Designing a minibinder against a Bacillales GRAM domain-containing protein

How can a small helical protein grip a surface that mixes greasy and polar chemistry? The site on this GRAM domain-containing protein from Bacillales spans strands and loops, where hydrophobic side chains lie among charged groups and exposed backbone. A binder has to cover the greasy parts without burying polar atoms that lack a partner.

Target sequence: MVVSLEVGENFLVEKTPANLFKGLEAVGGHLTITDKRLIFKAHKLNIQGGTTEILFSDIASIDKASTLKIIPNRMIVKMKDGKEYKFVVYKRDKLVQLITDQLQ

Starting binder, 84 residues: GLSKKEIILELIFLIQILKNQGISAEEFVEKLDSEEKKEIAKELIEAMRNPDEKRFSELGEKYKGNDDSIEDIFYRVYKMYKNQ

All structures here are generated by modelling, and every effect on binding is predicted from them rather than measured.

Each design makes one or more swaps in the working design, the best so far, and is compared with it. The starting binder is the first working design, and it meets the target mainly through helices 1 and 5. Target residues are always called so; all others belong to the binder.

1. Q: What does E10->M do in helix 1? A: It brings a large predicted loss. E10 forms a salt bridge with target R74, and it both rests against target L68 and hydrogen-bonds to that residue's backbone. Methionine is similarly long but uncharged, so it probably cannot replace these polar links. The variant has no reliable modelled placement, and the swap is dropped.

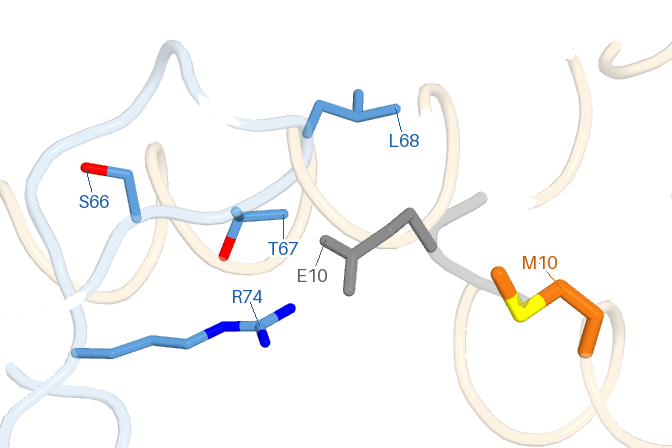
E10->M laid onto the earlier pose near target L68 and R74, with the old side chain gray, the new one orange and target residues blue. Dashes in these pictures mark polar contacts in a single prediction; the description keeps to bonds found in a majority of the models.

2. Q: How does M80->Y fare in helix 5? A: It is predicted to bind much worse. M80 lies against target L24 and E25. Tyrosine keeps the E25 contact and adds a hydrogen bond to it, but leaves L24. The rigid, bulky ring may fit this spot poorly, and M80 stays.

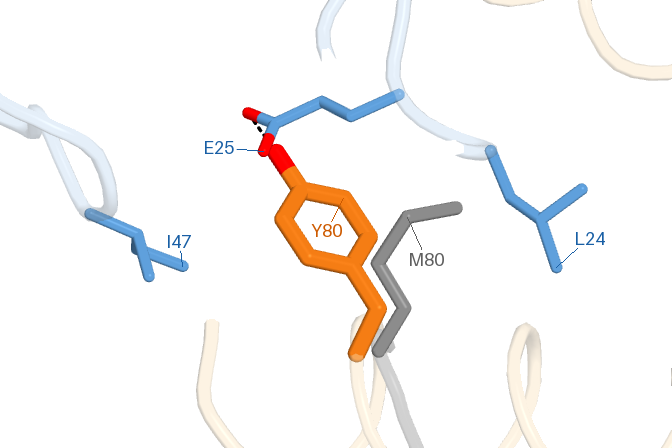
M80->Y beside target L24, E25 and I47.

3. Q: What follows from F13->V in helix 1? A: The predicted loss is large. F13 covers target F21 and L24, whereas valine reaches only F21, and binder I17 loses its own contact with that ring. A small side chain probably leaves this hydrophobic patch underfilled. F13 is kept.

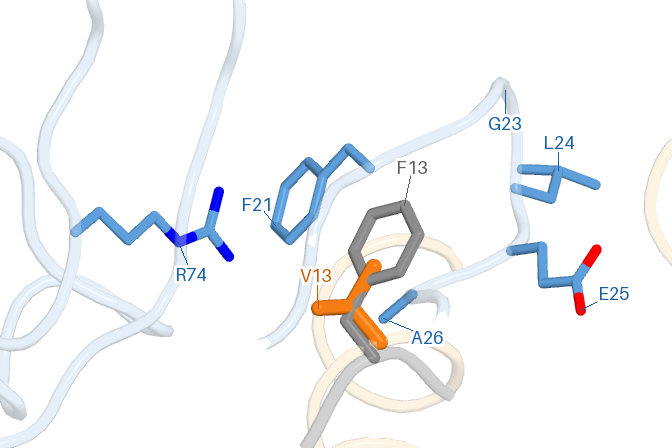
F13->V with target F21, L24 and their neighbours.

4. Q: What about L14->F + I17->A, both in helix 1? A: The pair is predicted to bind worse. F14 retains leucine's contact with target T67 and adds target I71. A17 gives up target F21 and V88 and touches target N19 instead, while binder N20 changes hydrogen-bond partners. Alanine may be too small here, but the two effects cannot be separated. Neither swap is kept.

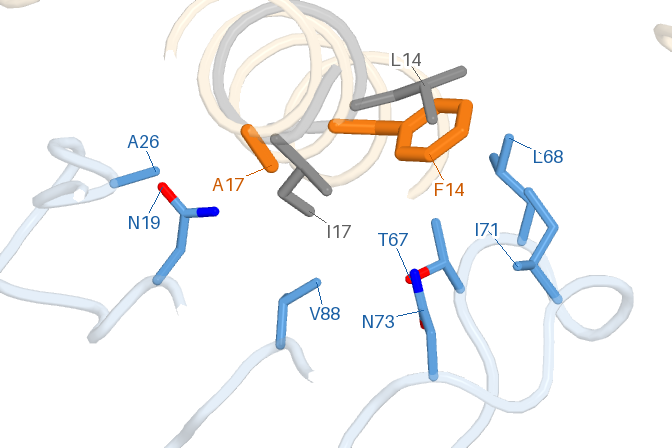
L14->F + I17->A near target N19, T67, I71 and V88.

5. Q: What happens with E10->M + V77->M, in helices 1 and 5? A: The combination is predicted to be strongly deleterious. M10 touches target L68 but makes neither the backbone hydrogen bond nor the salt bridge, and binder L2, L11 and L14 lose contacts along the same target loop. Position 77 only grazes target L24, before and after. E10->M alone already gives a large predicted loss, so it is the likely cause. Both are dropped.

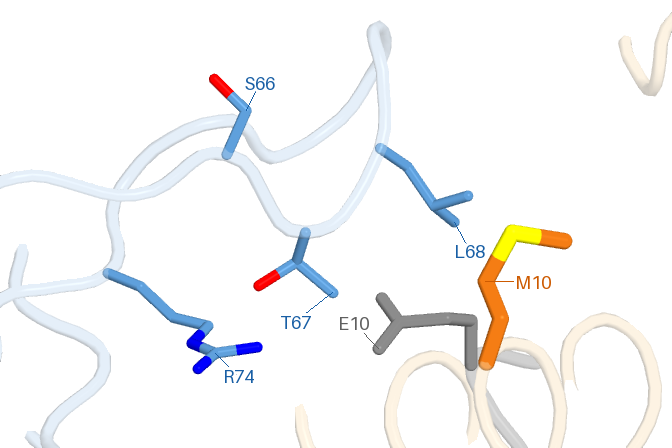
E10->M beside target S66, T67, L68 and R74.

6. Q: How does Q16->E + R76->F, in helices 1 and 5, compare? A: It is predicted to bind far worse. Q16 hydrogen-bonds to the backbone of target L24 and A26, and R76 leans on target L24. Glutamate lacks glutamine's hydrogen-bond donor and would bring a negative charge near target E25. That is a plausible cause, but the variant has no dependable pose and F76 may contribute. The working design is unchanged.

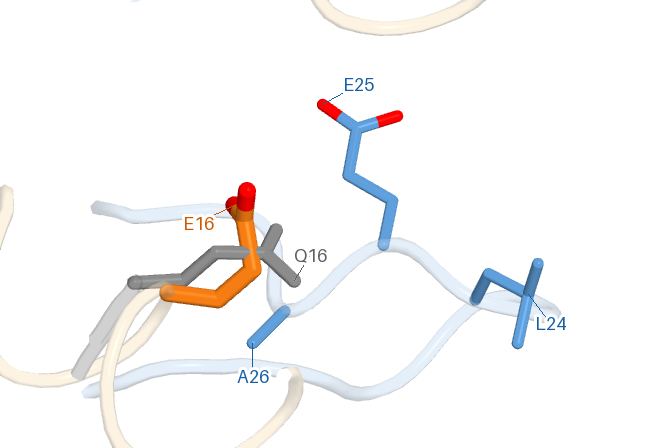
Q16->E laid onto the earlier pose near target L24, E25 and A26.

7. Q: What is the effect of I17->H + Q21->W in helix 1? A: A large loss is predicted. I17 sits on target F21 and V88, and Q21 rests against target Y90. Two rings one helical turn apart may crowd this surface, though with no trustworthy pose neither can be singled out. Both are discarded.

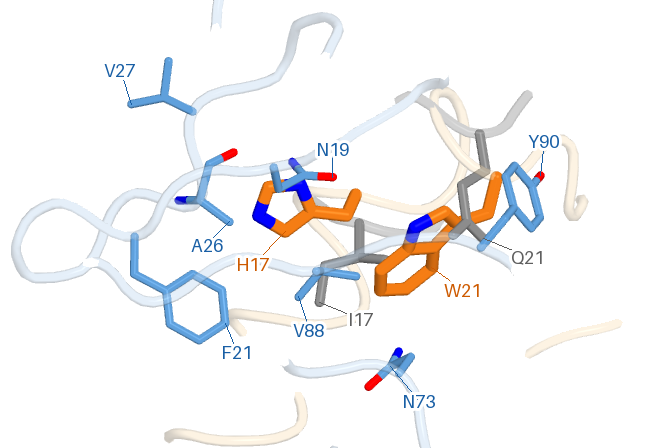
I17->H + Q21->W laid onto the earlier pose near target F21, V88 and Y90.

8. Q: What does Q16->I do in helix 1? A: It is predicted to be strongly deleterious. Isoleucine's side chain cannot make the hydrogen bonds that Q16 offers the backbone of target L24 and A26, and the variant finds no convincing placement. Together with design 6, this suggests that the glutamine amide matters. Q16 stays.

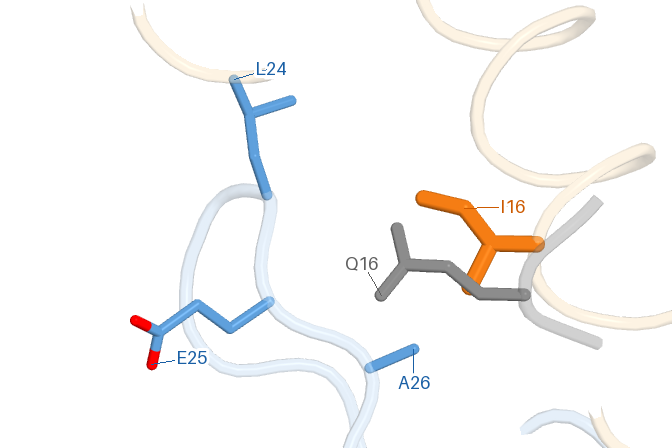
Q16->I beside target L24, E25 and A26.

9. Q: How does L2->I + R76->H fare, in the opening loop and helix 5? A: Predicted binding is much worse. L2 lies against target L68 and K69, whereas I2 holds no lasting contact. H76 still touches target L24, as arginine does. Isoleucine's branching near the backbone may limit its reach, but the loss of arginine could also matter. Neither is adopted.

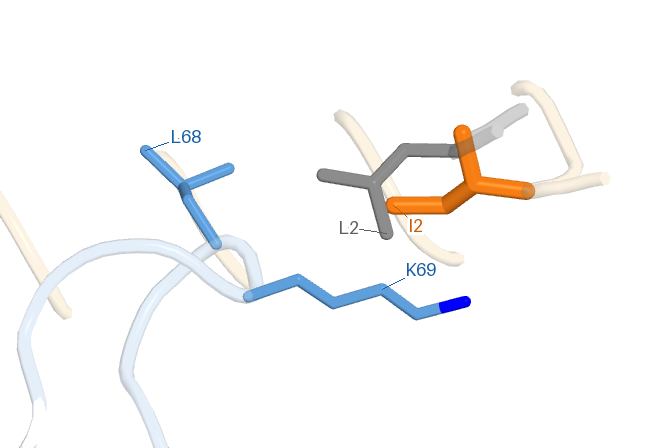
L2->I near target L68 and K69.

10. Q: What comes of N20->R in helix 1? A: The result is a large predicted loss. N20 fits against target N19 and G28 and hydrogen-bonds to target N19, H43 and the A18 backbone. A long, charged arginine is probably too big for this close polar fit, although the variant gives no reliable pose to check. N20 is retained.

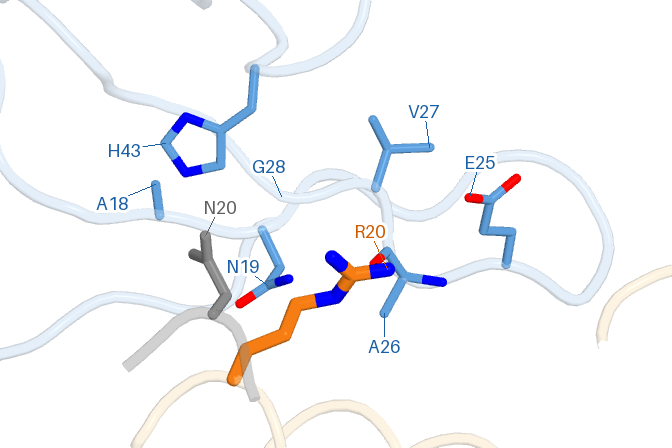
N20->R among target A18, N19, G28 and H43.

11. Q: What about Q21->M, at the end of helix 1? A: It is predicted to bind worse. Methionine rests on target Y90 just as glutamine does. Nearby, binder I17 gains target N19, and binder N20 trades hydrogen bonds to target A18 and H43 for one to the target A26 backbone. These shifts do not clearly explain the result. Q21 stays.

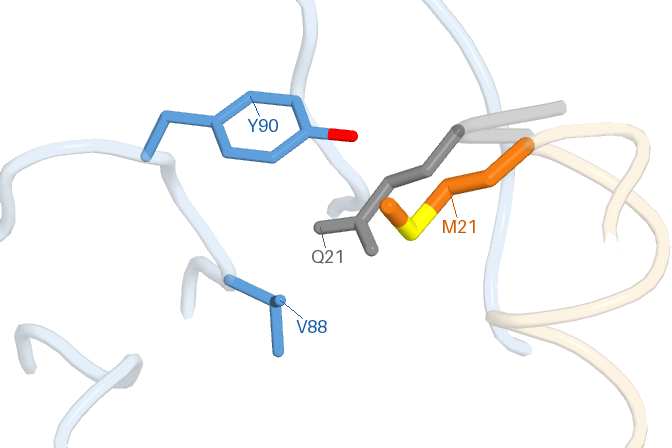
Q21->M beside target V88 and Y90.

12. Q: What does E10->D do in helix 1? A: It brings a predicted gain. Aspartate keeps the salt bridge to target R74 and both interactions with target L68. It also touches target T67, which binder L14 releases. Elsewhere, I17 gains target N19, and N20 moves a hydrogen bond from the backbone of target A18 to that of A26. The shorter acid may seat the helix more snugly while preserving the charge pair. This becomes the working design.

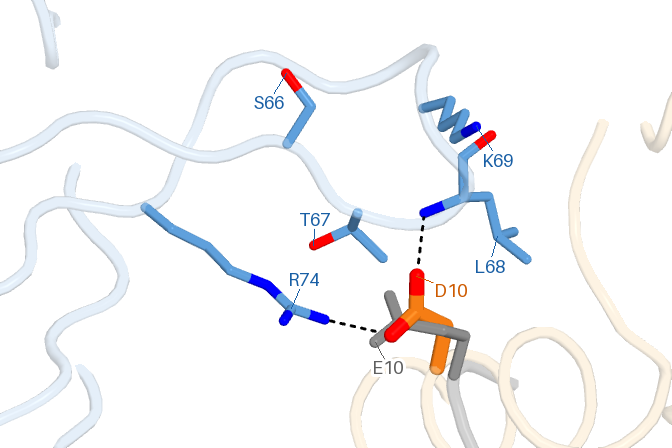
E10->D with target T67, L68, K69 and R74.

13. Q: How does D10->E + I17->T in helix 1 compare? A: The pair is predicted to be neutral. E10 keeps the polar links, and the target T67 contact passes back to binder L14. T17 holds target N19 and V88 but not F21. Since glutamate alone is predicted to bind worse than aspartate, the smaller threonine seems to make up the difference. The working design keeps D10 and I17.

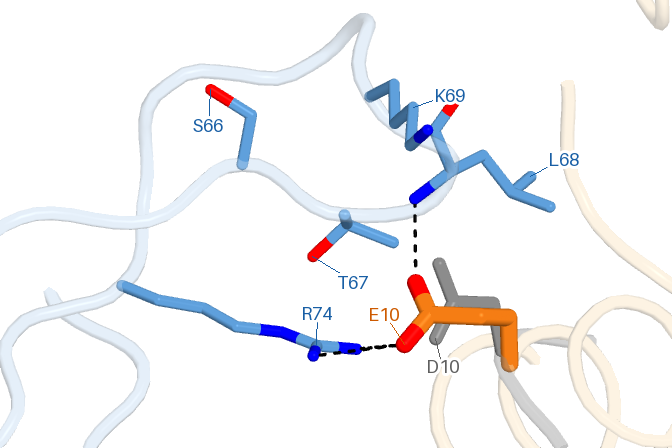
D10->E with target T67, L68, K69 and R74.

14. Q: What follows from G1->L at the binder's N-terminus? A: Predicted binding is essentially unchanged. Glycine and leucine both merely brush target K69, so the added side chain apparently finds little to bury. The swap is not carried forward.

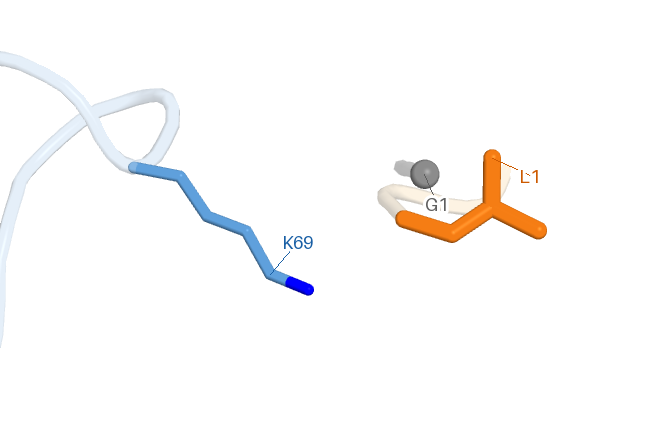
G1->L near target K69.

15. Q: What happens with I17->V + I23->E, in helix 1 and the loop after it? A: The pair is predicted to bind better. V17 keeps target N19 and V88 and lets go of target F21, much as threonine does. I23 has no persistent contact, whereas E23 hydrogen-bonds to target Y90, whose hydroxyl suits a carboxylate partner. The gain may come from the trimmer side chain, the new bond or both. Both swaps enter the working design.

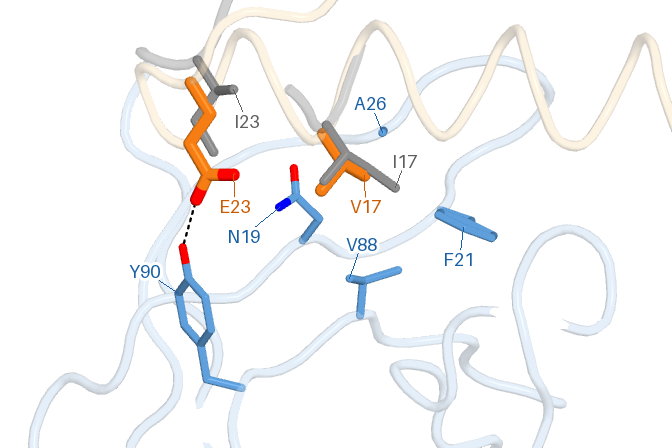
I17->V + I23->E near target N19, F21, V88 and Y90.

16. Q: What is the effect of Q21->F + V77->A, in helices 1 and 5? A: It is predicted to be neutral. The new phenylalanine spreads from target Y90 onto target P17, A18 and V88, while position 77 still only skims target L24. The wider contact brings no net predicted gain, so neither swap is kept.

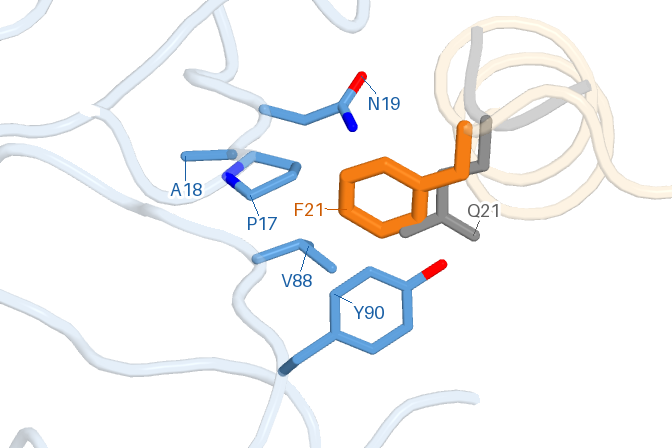
Q21->F among target P17, A18, V88 and Y90.

17. Q: How does L2->F + F13->N fare, in the opening loop and helix 1? A: There is a predicted loss. F2 preserves leucine's contacts with target L68 and K69. N13 keeps target F21 but loses target L24 and E25, while binder V17 picks up target F21. The echo of F13->V points to the missing ring at 13, though F2 is not tested alone. Both are dropped.

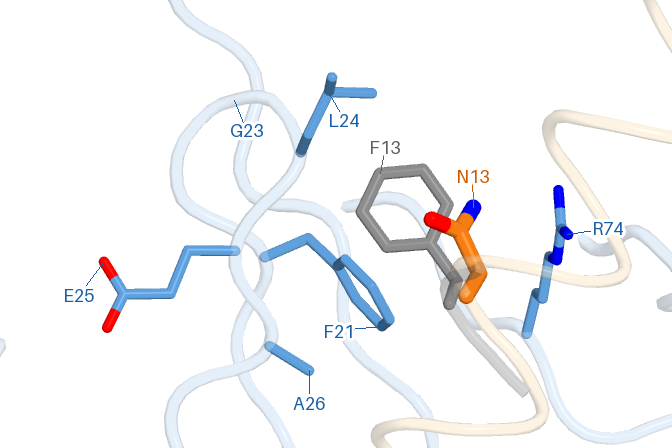
F13->N with target F21, L24 and E25.

18. Q: What about Q21->F + R55->V, in helices 1 and 4? A: The pair is predicted to bind about as well as the working design. Phenylalanine again extends beyond target Y90 to target P17, A18 and V88, and position 55 stays off the interface with either residue. As in design 16, the ring seems tolerated without being an advantage. Neither swap is adopted.

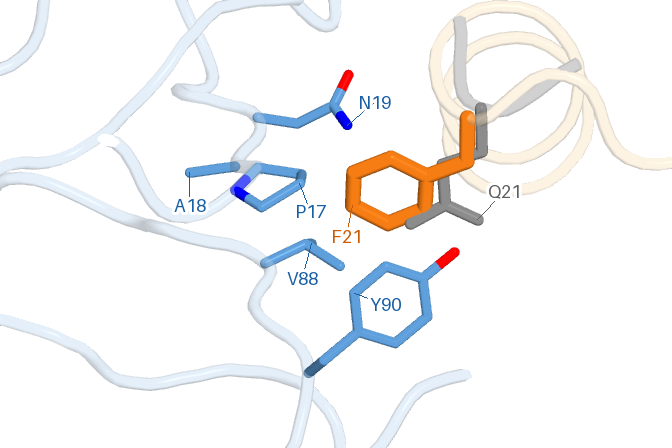
Q21->F near target P17, A18, V88 and Y90.

19. Q: What does M80->L do in helix 5? A: No real change is predicted. Leucine keeps target E25 and gives up target L24. Tyrosine also leaves L24 in design 2, so its large predicted loss more likely reflects its bulk or polarity than that missing contact. M80 stays.

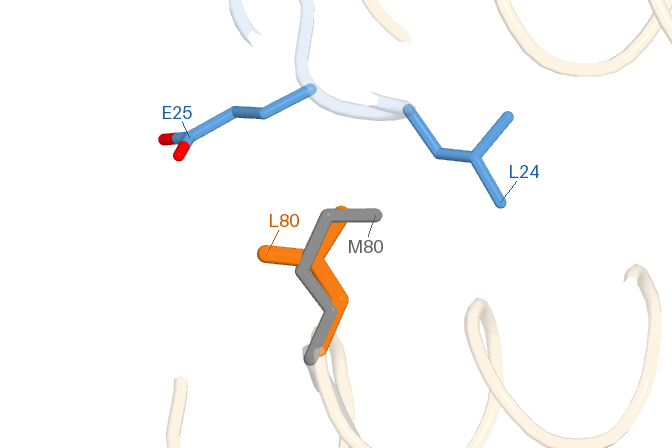
M80->L beside target L24 and E25.

The best binder overall is design 15, which carries E10->D + I17->V + I23->E. It is predicted to bind far better than the starting binder, and its interface is modelled with confidence.

Final binder: GLSKKEIILDLIFLIQVLKNQGESAEEFVEKLDSEEKKEIAKELIEAMRNPDEKRFSELGEKYKGNDDSIEDIFYRVYKMYKNQ

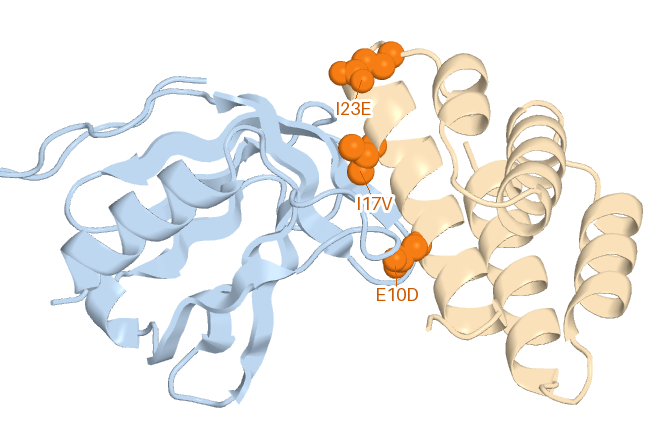
The final complex, with the target pale blue, the binder pale orange and the side chains that differ from the start as orange spheres.

What does this target want from a binder? The predictions favor an interface carried by helix 1, with polar anchors around a hydrophobic centre. Position 10 calls for an acid, preferably aspartate, to meet target R74 and the L68 backbone. Position 13 is best left as phenylalanine, covering target F21 and L24. Glutamine at 16 and asparagine at 20 supply amides that hydrogen-bond to the target around L24, A26 and N19. At 17, over target V88, a compact branched residue such as valine or threonine appears to suit. Glutamate at 23 can reach target Y90, though its predicted benefit is seen only together with V17.

Around these, the predictions support keeping L2 against target L68 and K69, R76 against target L24, glutamine or phenylalanine at 21, and methionine or leucine at 80. The swaps tried at 1, 55 and 77 show little sign of mattering.

The predictions disfavor hydrophobic replacements for the polar anchors at 10 and 16, small residues at 13, arginine at 20, methionine at 21 and tyrosine at 80. Alanine or histidine at 17 is also suspect, though each appears only alongside another swap. Added contacts alone do not guarantee a predicted gain.